Reshaping a Three-Helix Minibinder Against an Acidic, Tyrosine-Bearing Surface

The surface covered by this binder is rich in acidic side chains, with an exposed tyrosine at one end and a small pocket of mixed character at the other. It belongs to a DUF7574 domain-containing protein from Bifidobacterium. The binder is a 63-residue minibinder that meets this surface mainly through its third helix. Every structure and every verdict on binding below was computed from a modeled interface, and none was measured.

Target sequence: MRKLVVEHLKDFGVEEVGHVDSSVGYDWEAIIVLRTIKRHADGREYYIADDNGCSCFSAFEYFYSLDDFTGPMTRSQCLEELQNLWNQLYYKEEDTRTQQDYKTLCKKLEE

Starting binder sequence: DRAIYERVRERARRLFEEAGLSDEAFDEFMRLLSADARFPSLDEAFFYLRSRFRRFLFELRHA

Predicted complex (target, then binder):
């Protein structure tokens, strides 16, 4: 049985930096940022992905490998990708928690 | 499955058109996608399409 990355982070050598979730009715959107536990000299330690679905699916339930994420990339590249994905979210304006989670995640990637 | 492949190809074509990407990029992407992923259902196929397209765009921007 293959392991989902988000349920077995340590087995994939990563930790969660943060995530952003939004939803209206059945429909949900999510962005997650991961960082390798091991530090790398080139700074390419970050992975990012987005997902969307309905209430019958769980976020990132098809992500069985880091190859299903975008990365590895540097922190500044990851911040840029986060901003790009954020700008594409449809439900972000309806939820104060979503806005706060995005700001928090951005701050983590800035410093 | 051929039917799933055609649905995925159609949606991928639209993604590439909206992004302003060339026919050569589209052909390469479809080759990589077909070699890399199985499509046991339409939902999974579209899932893999999105995942691989995000990676493809990132690589183009940061090549």
């Amino acid at each position: 049985m293959r392991k989902l990355v988000v349920e077995h982070l340590k087995d994939f050598g990563v930790e969660e930096v943060g995530h952003v979730d939004s939803s209206v009715g059945y429909d949900w959107e999510a962005i997650i940022v991961l960082r390798t536990i091991k530090r790398h000299a080139d700074g390419r330690e970050y992975y990012i992905a987005d997902d969307n679905g309905c209430s019958c699916f769980s976020a990132f339930e098809y992500f069985y490998s880091l190859d299903d994420f975008t990365g590895p990339m540097t922190r500044s590249q990851c911040l840029e990708e986060l901003q790009n994905l954020w700008n594409q979210l449809y439900y972000k304006e309806e939820d104060t928690r979503t806005q706060q989670d995005y700001k928090t995640l951005c701050k983590k990637l800035e410093e | 499955d051929r039917a799933i492949y055609e649905r995925v190809r159609e949606r991928a074509r639209r993604l590439f058109e909206e992004a302003g990407l060339s026919d050569e990029a589209f052909d390469e992407f479809m080759r990589l996608l077909s070699a890399d992923a199985r499509f046991p259902s339409l939902d999974e196929a579209f899932f893999y399409l999105r995942s691989r397209f995000r990676r493809f765009l990132f690589e183009l921007r940061h090549a």

On the target, D50 and D51 lie in a strand, Y62, T70 and M73 in loops, and D67, D68, Q77, E81, L85 and Q88 in helices. On the binder, E44 and F47 began against Y62, with F47 also touching D51. R52 paired with D68, and R55 hydrogen-bonded to the backbone of D67. R54 formed a salt bridge with D50, lay against L85 and hydrogen-bonded to Q88. Near the end of the helix, F58 sat among T70, M73, Q77 and E81, R61 paired with E81, and H62 rested on Q77. This was the first working design.

The first mutant carried three replacements in helix 3: D43→Q, S51→V and F58→Y. Its engagement with the target likely fades, and by a large margin, so the working design stayed as it was. D43 had only grazed the target's F57, and S51 only D68, whereas F58 filled the T70, M73, Q77 and E81 site. The model settled on no reliable placement for the mutant, so its new contacts cannot be read. Tyrosine adds a polar hydroxyl to a largely buried ring, which may have been unwelcome, but the three changes cannot be separated.

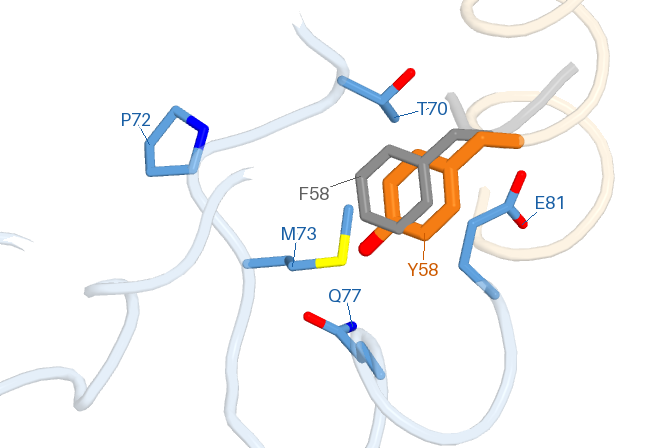
The F58→Y replacement, with the old side chain in gray, the new one in orange and the target's T70, P72, M73, Q77 and E81 in blue. Only one of the repeated predictions is pictured each time, with dashes for its possible hydrogen bonds; some don't hold up in repeat predictions, and the text doesn't count them.

The next mutant combined F47→I, R55→H and F58→T. What was modeled here appears to impair binding to the target severely, and the working design was kept. Before the change, F47 lay on D51 and Y62, R55 reached the backbone of D67, and F58 occupied its four-residue site. Again no dependable pose emerged. Two aromatic rings were lost together, and threonine is much smaller than phenylalanine, so lost contact area is a reasonable inference for the group as a whole.

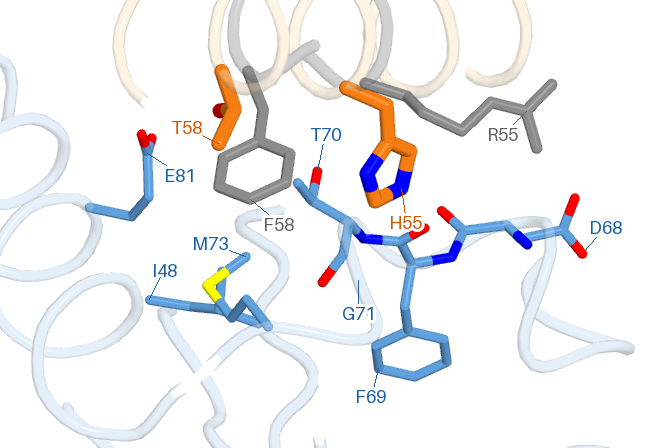
The F58→T and R55→H replacements laid onto the earlier design's pose, near the target's D68, F69, T70, M73 and E81.

A single replacement followed: R50→K. It seems to leave predicted affinity about where it was, and it was not carried forward. R50 had only brushed D50, D51 and N52. K50 formed a salt bridge with D50 and a hydrogen bond to N52, while F47 lost its contact with D51. The gain and the loss may have offset each other.

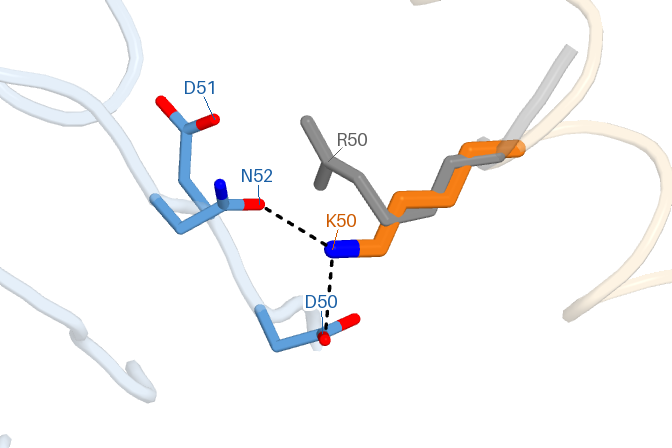
The R50→K replacement beside the target's D50, D51 and N52.

The next mutant changed a loop residue, S41→H. Should the binder carry it, its affinity for the target is predicted to hold roughly steady, so the working design did not change. S41 had no lasting contact with the target, whereas H41 lay against Y62, one ring against another. Here too F47 lost its contact with D51, which may explain why the new contact brought no net benefit.

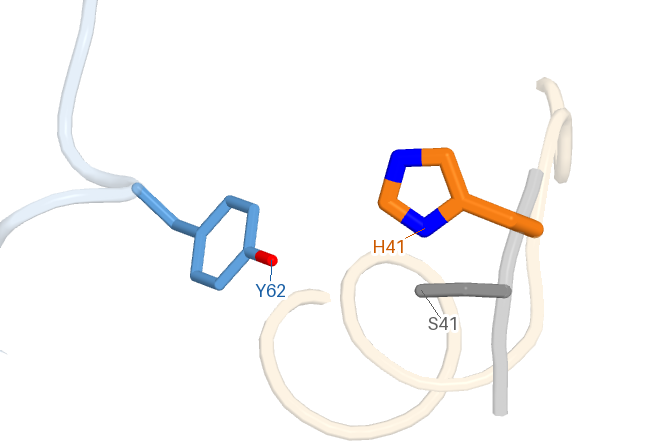
The S41→H replacement beside the target's Y62.

Three helix 3 replacements were then combined: D43→P, R50→K and R55→K. The sequence containing them was predicted to bind the target more tightly, and all three entered the working design. K50 again paired with D50 and hydrogen-bonded to N52. K55 kept the bond to the backbone of D67, added one to the backbone of F69, and lay along F69 and T70. P43 merely grazed Y62, and R52 lost its salt bridge with D68. Since R50→K alone had made little difference, the improvement probably needed one or both of the other changes, though their shares are unknown.

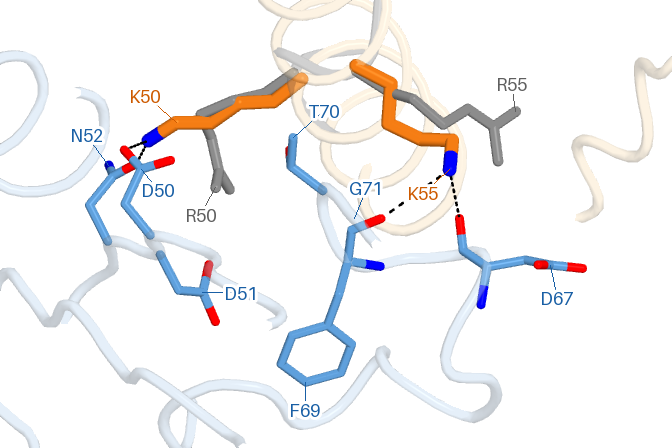
The R55→K and R50→K replacements near the target's D50, N52, D67, F69 and T70.

On this new background came F47→Y, R52→V and H62→D. The mutant's engagement with the target likely fades, again by a large margin, and it was set aside. F47 had been lying on D51 and Y62, R52 was now hydrogen-bonded to the backbone of D67, and H62 touched Q77 and hydrogen-bonded to E80. The replacements had no trustworthy placement. Valine cannot supply arginine's charge or hydrogen bonds, and D62 puts a negative charge near acidic E80. Either could have hurt.

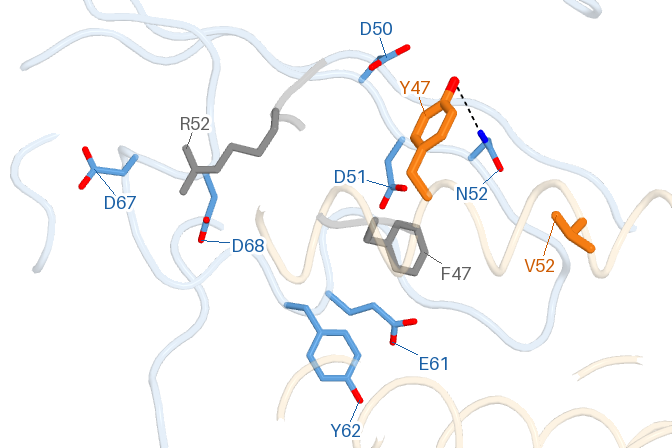
The F47→Y and R52→V replacements near the target's D51, Y62, D67 and D68.

E44→F was tried alone. What was modeled appears to impair binding to the target, and the working design was retained. F44 still lay against Y62, as E44 had, so the loss did not come from losing that contact. Elsewhere, K55 gave up F69 and T70, while the binder's R11, R14 and E18 came to touch N52, Y90 and Q88. The bulkier side chain may have shifted the binder, trading favorable contacts for less useful ones.

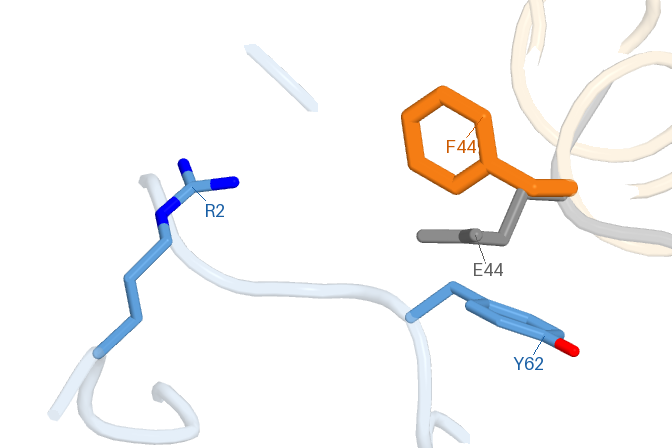
The E44→F replacement near the target's R2 and Y62.

The next pair was P40→E, in the loop, and F47→K, in helix 3. Together they seem to enhance predicted affinity, and both were carried forward. Neither P40 nor E40 had a steady contact with the target. K47, by contrast, kept its predecessor's contacts with D51 and Y62 and added a salt bridge with D51 and a hydrogen bond to the backbone of S58. A positive charge beside an aspartate is a plausible source of the gain, although K47 was not tested without E40.

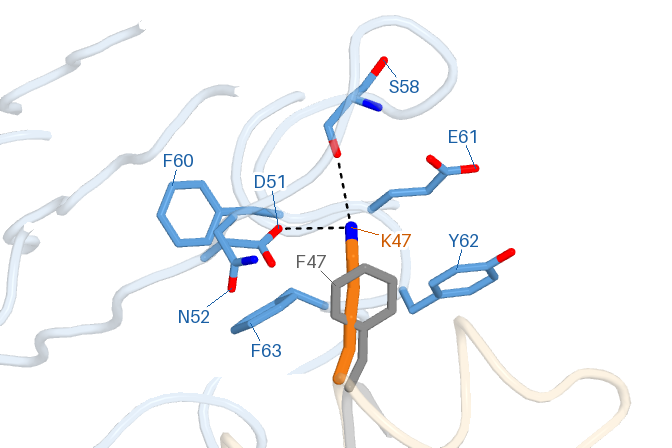
The F47→K replacement among the target's D51, S58, Y62 and F63.

K47→M was then paired with Y48→I. Should the binder carry both, its affinity for the target is predicted to stay about the same, and neither was kept. M47 lay on Y62 and F63 but lost the salt bridge with D51 and the bond to S58. Y48 had barely met D68, and I48 met nothing steadily. R52 and K55 lost salt bridges with D67, while R38 gained one with D68 and a hydrogen bond to the backbone of Y62. New contacts may have compensated for lost ones.

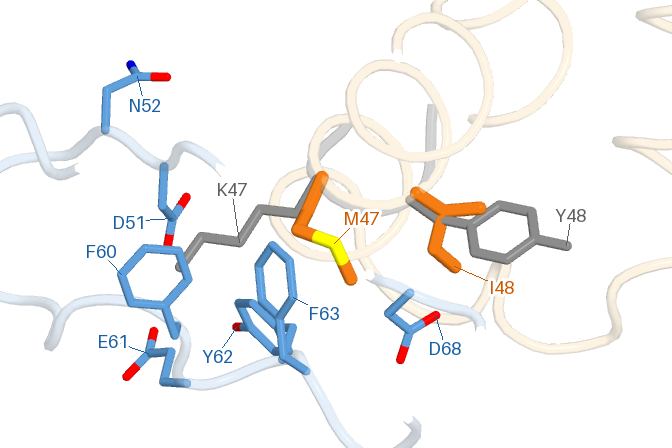
The K47→M and Y48→I replacements near the target's D51, Y62, F63 and D68.

The following mutant had K47→L, Y48→N and R54→N. The sequence containing them was predicted to bind the target far more loosely, and the working design stood. L47 kept only Y62, and N48 made only glancing contacts. N54 kept a hydrogen bond to D50 but lost the salt bridge, the contact with L85 and the bond to Q88. New salt bridges from R38 to D68 and from E44 to the target's R2 did not rescue it. Loss of positive charge at both 47 and 54 is one likely contributor.

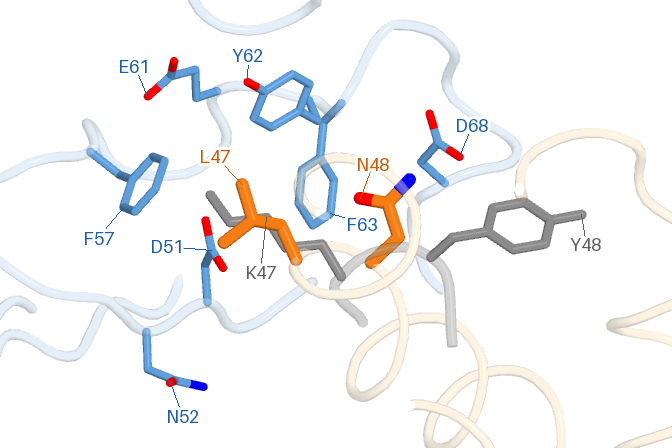
The K47→L and Y48→N replacements near the target's D51, Y62, F63 and D68.

R54→T and F58→W were tried together. The mutant's engagement with the target likely fades, plainly though not drastically, and it was not adopted. W58 touched the same four residues as F58: T70, M73, Q77 and E81. T54, however, only grazed D50, T70 and E81, losing all the firm contacts of R54. The contacts therefore point toward position 54, since threonine is short and uncharged, but they do not clear the tryptophan.

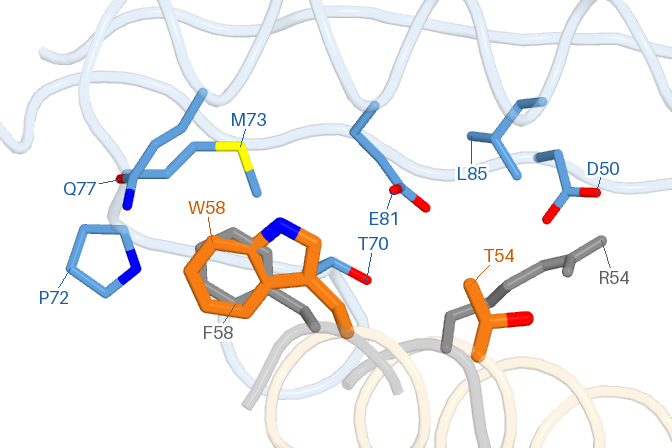
The F58→W and R54→T replacements near the target's D50, T70, M73, Q77, E81 and L85.

Next came E44→A and R52→E. What was modeled appears to impair binding to the target severely, so the working design remained. E44 had been lying against Y62, and R52 had been paired with D67. No firm pose was found for the mutant. Reversing the charge at 52 would set glutamate near D67 and D68, where repulsion is expected, although the change at 44 may also have contributed.

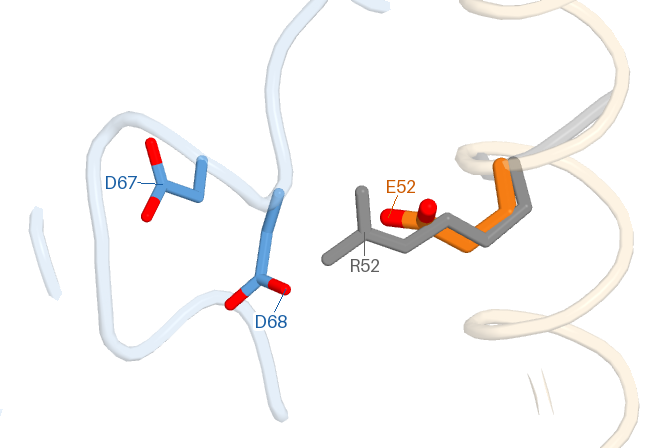
The R52→E replacement near the target's D67 and D68.

Another triple mutant carried R52→S, K55→V and F58→L. Together these seem to diminish predicted affinity greatly, and none was kept. R52 and K55 had both paired with D67, K55 also held the backbones of D67 and F69, and F58 filled its usual site. The mutant's placement was too uncertain to read. Two positive charges facing an acidic surface were removed at once, a likely but not isolated cause.

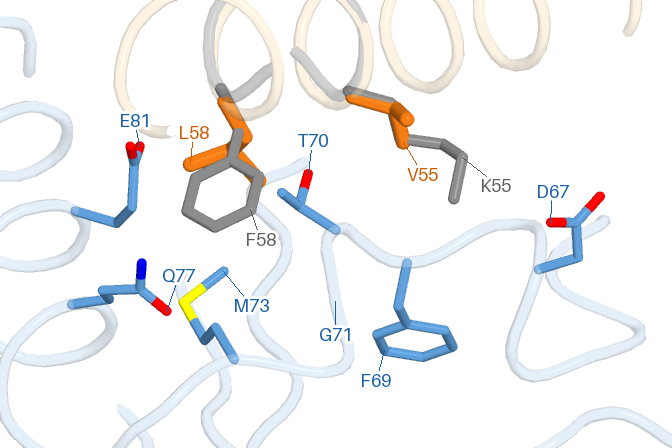
The K55→V and F58→L replacements laid onto the earlier design's pose, near the target's D67, F69, T70, M73, Q77 and E81.

S41→H was then tried again, now on the altered background. Should the binder carry it, its affinity for the target is predicted to rise, and H41 joined the working design. S41 had only skimmed Y62, while H41 both lay against it and hydrogen-bonded to it. R38 also gained a salt bridge with D68 and a hydrogen bond to the backbone of Y62. The same replacement had been neutral on the starting design, so its value appears to depend on its surroundings.

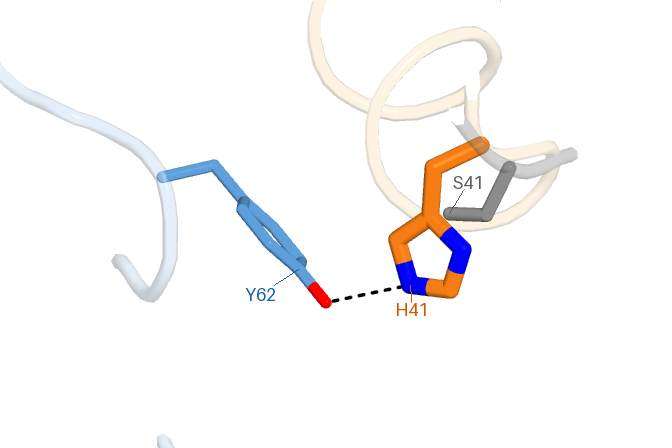
The S41→H replacement beside the target's Y62 in the later background.

The next mutant carried K47→R, K50→R and R52→Q. The sequence containing them was predicted to bind the target more loosely, and the working design was unchanged. R47 kept D51 and added a salt bridge with E61, but lost F63. R50 paired with D51 instead of D50, and Q52 kept only a hydrogen bond to the backbone of D67. K55 also lost its salt bridge with D67. Neutral glutamine cannot replace arginine's charge, which may be part of the reason.

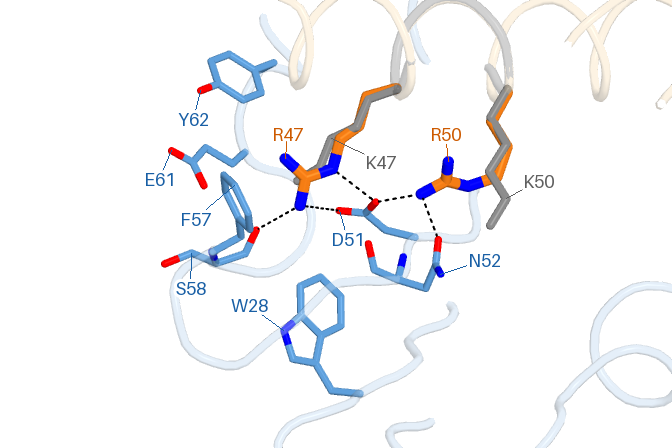
The K47→R and K50→R replacements near the target's D51, N52, S58, E61 and Y62.

P43→L and F58→A were then combined. The mutant's engagement with the target likely fades, once more by a large margin, and neither replacement was adopted. L43 actually gained contacts with F57 and Y62. A58 kept only E81, losing T70, M73 and Q77, and H41 lost its hydrogen bond to Y62. Alanine's small side chain leaves much of the site unfilled, the likeliest reading of the contacts, though the pair was not separated.

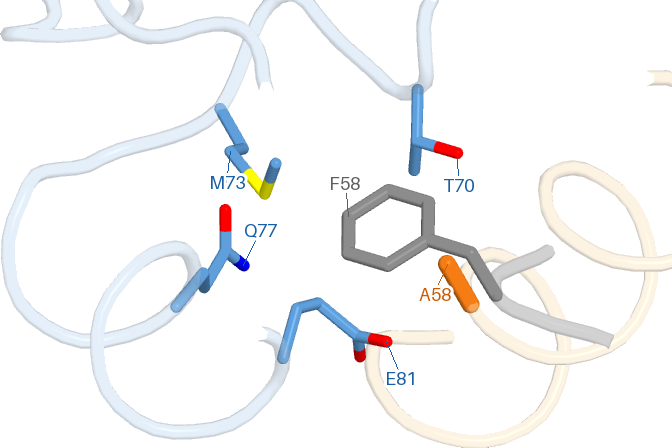
The F58→A replacement near the target's T70, M73, Q77 and E81.

The overall best was therefore the working design that included H41, predicted to bind far better than the start. It differs from the start by P40→E, S41→H, D43→P, F47→K, R50→K and R55→K.

Final binder sequence: DRAIYERVRERARRLFEEAGLSDEAFDEFMRLLSADARFEHLPEAFKYLKSRFRKFLFELRHA

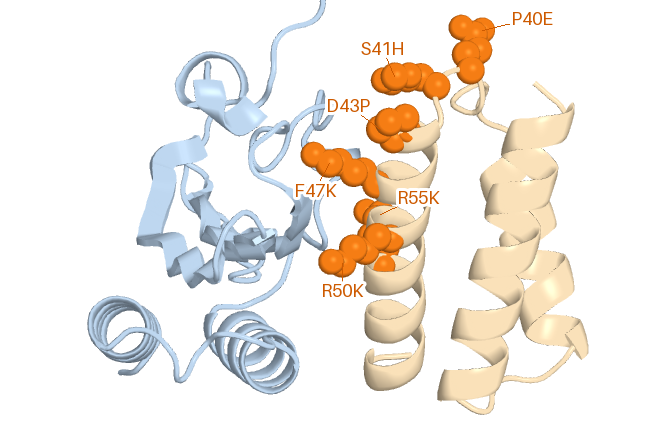
The whole final complex, with the target in pale blue, the binder in pale orange and the side chains that differ from the start as orange spheres.

Taken together, the predictions favor a binder that sets positive charge against this target's acidic patch and aromatic rings at its two ends. Lysine at 50 suits D50 and N52, and lysine at 55 suits D67 and F69. Arginine at 52 and 54 serves D67 and D50, and every mutant that replaced either one was predicted to do worse, always with other changes present. At 47, lysine can reach D51 and the backbone of S58, yet methionine was tolerated alongside I48, so charge there looks helpful rather than essential. Position 58 favors phenylalanine: tyrosine, threonine, leucine, alanine and tryptophan all appeared in weaker mutants, though never alone. Histidine at 41 suits Y62 once the surroundings allow it, and E44 is better left alone than exchanged for phenylalanine. What to avoid is acidic side chains facing D67, D68 or E80, small ones at 58, and the assumption that more contacts, or the same contacts, guarantee tighter predicted binding.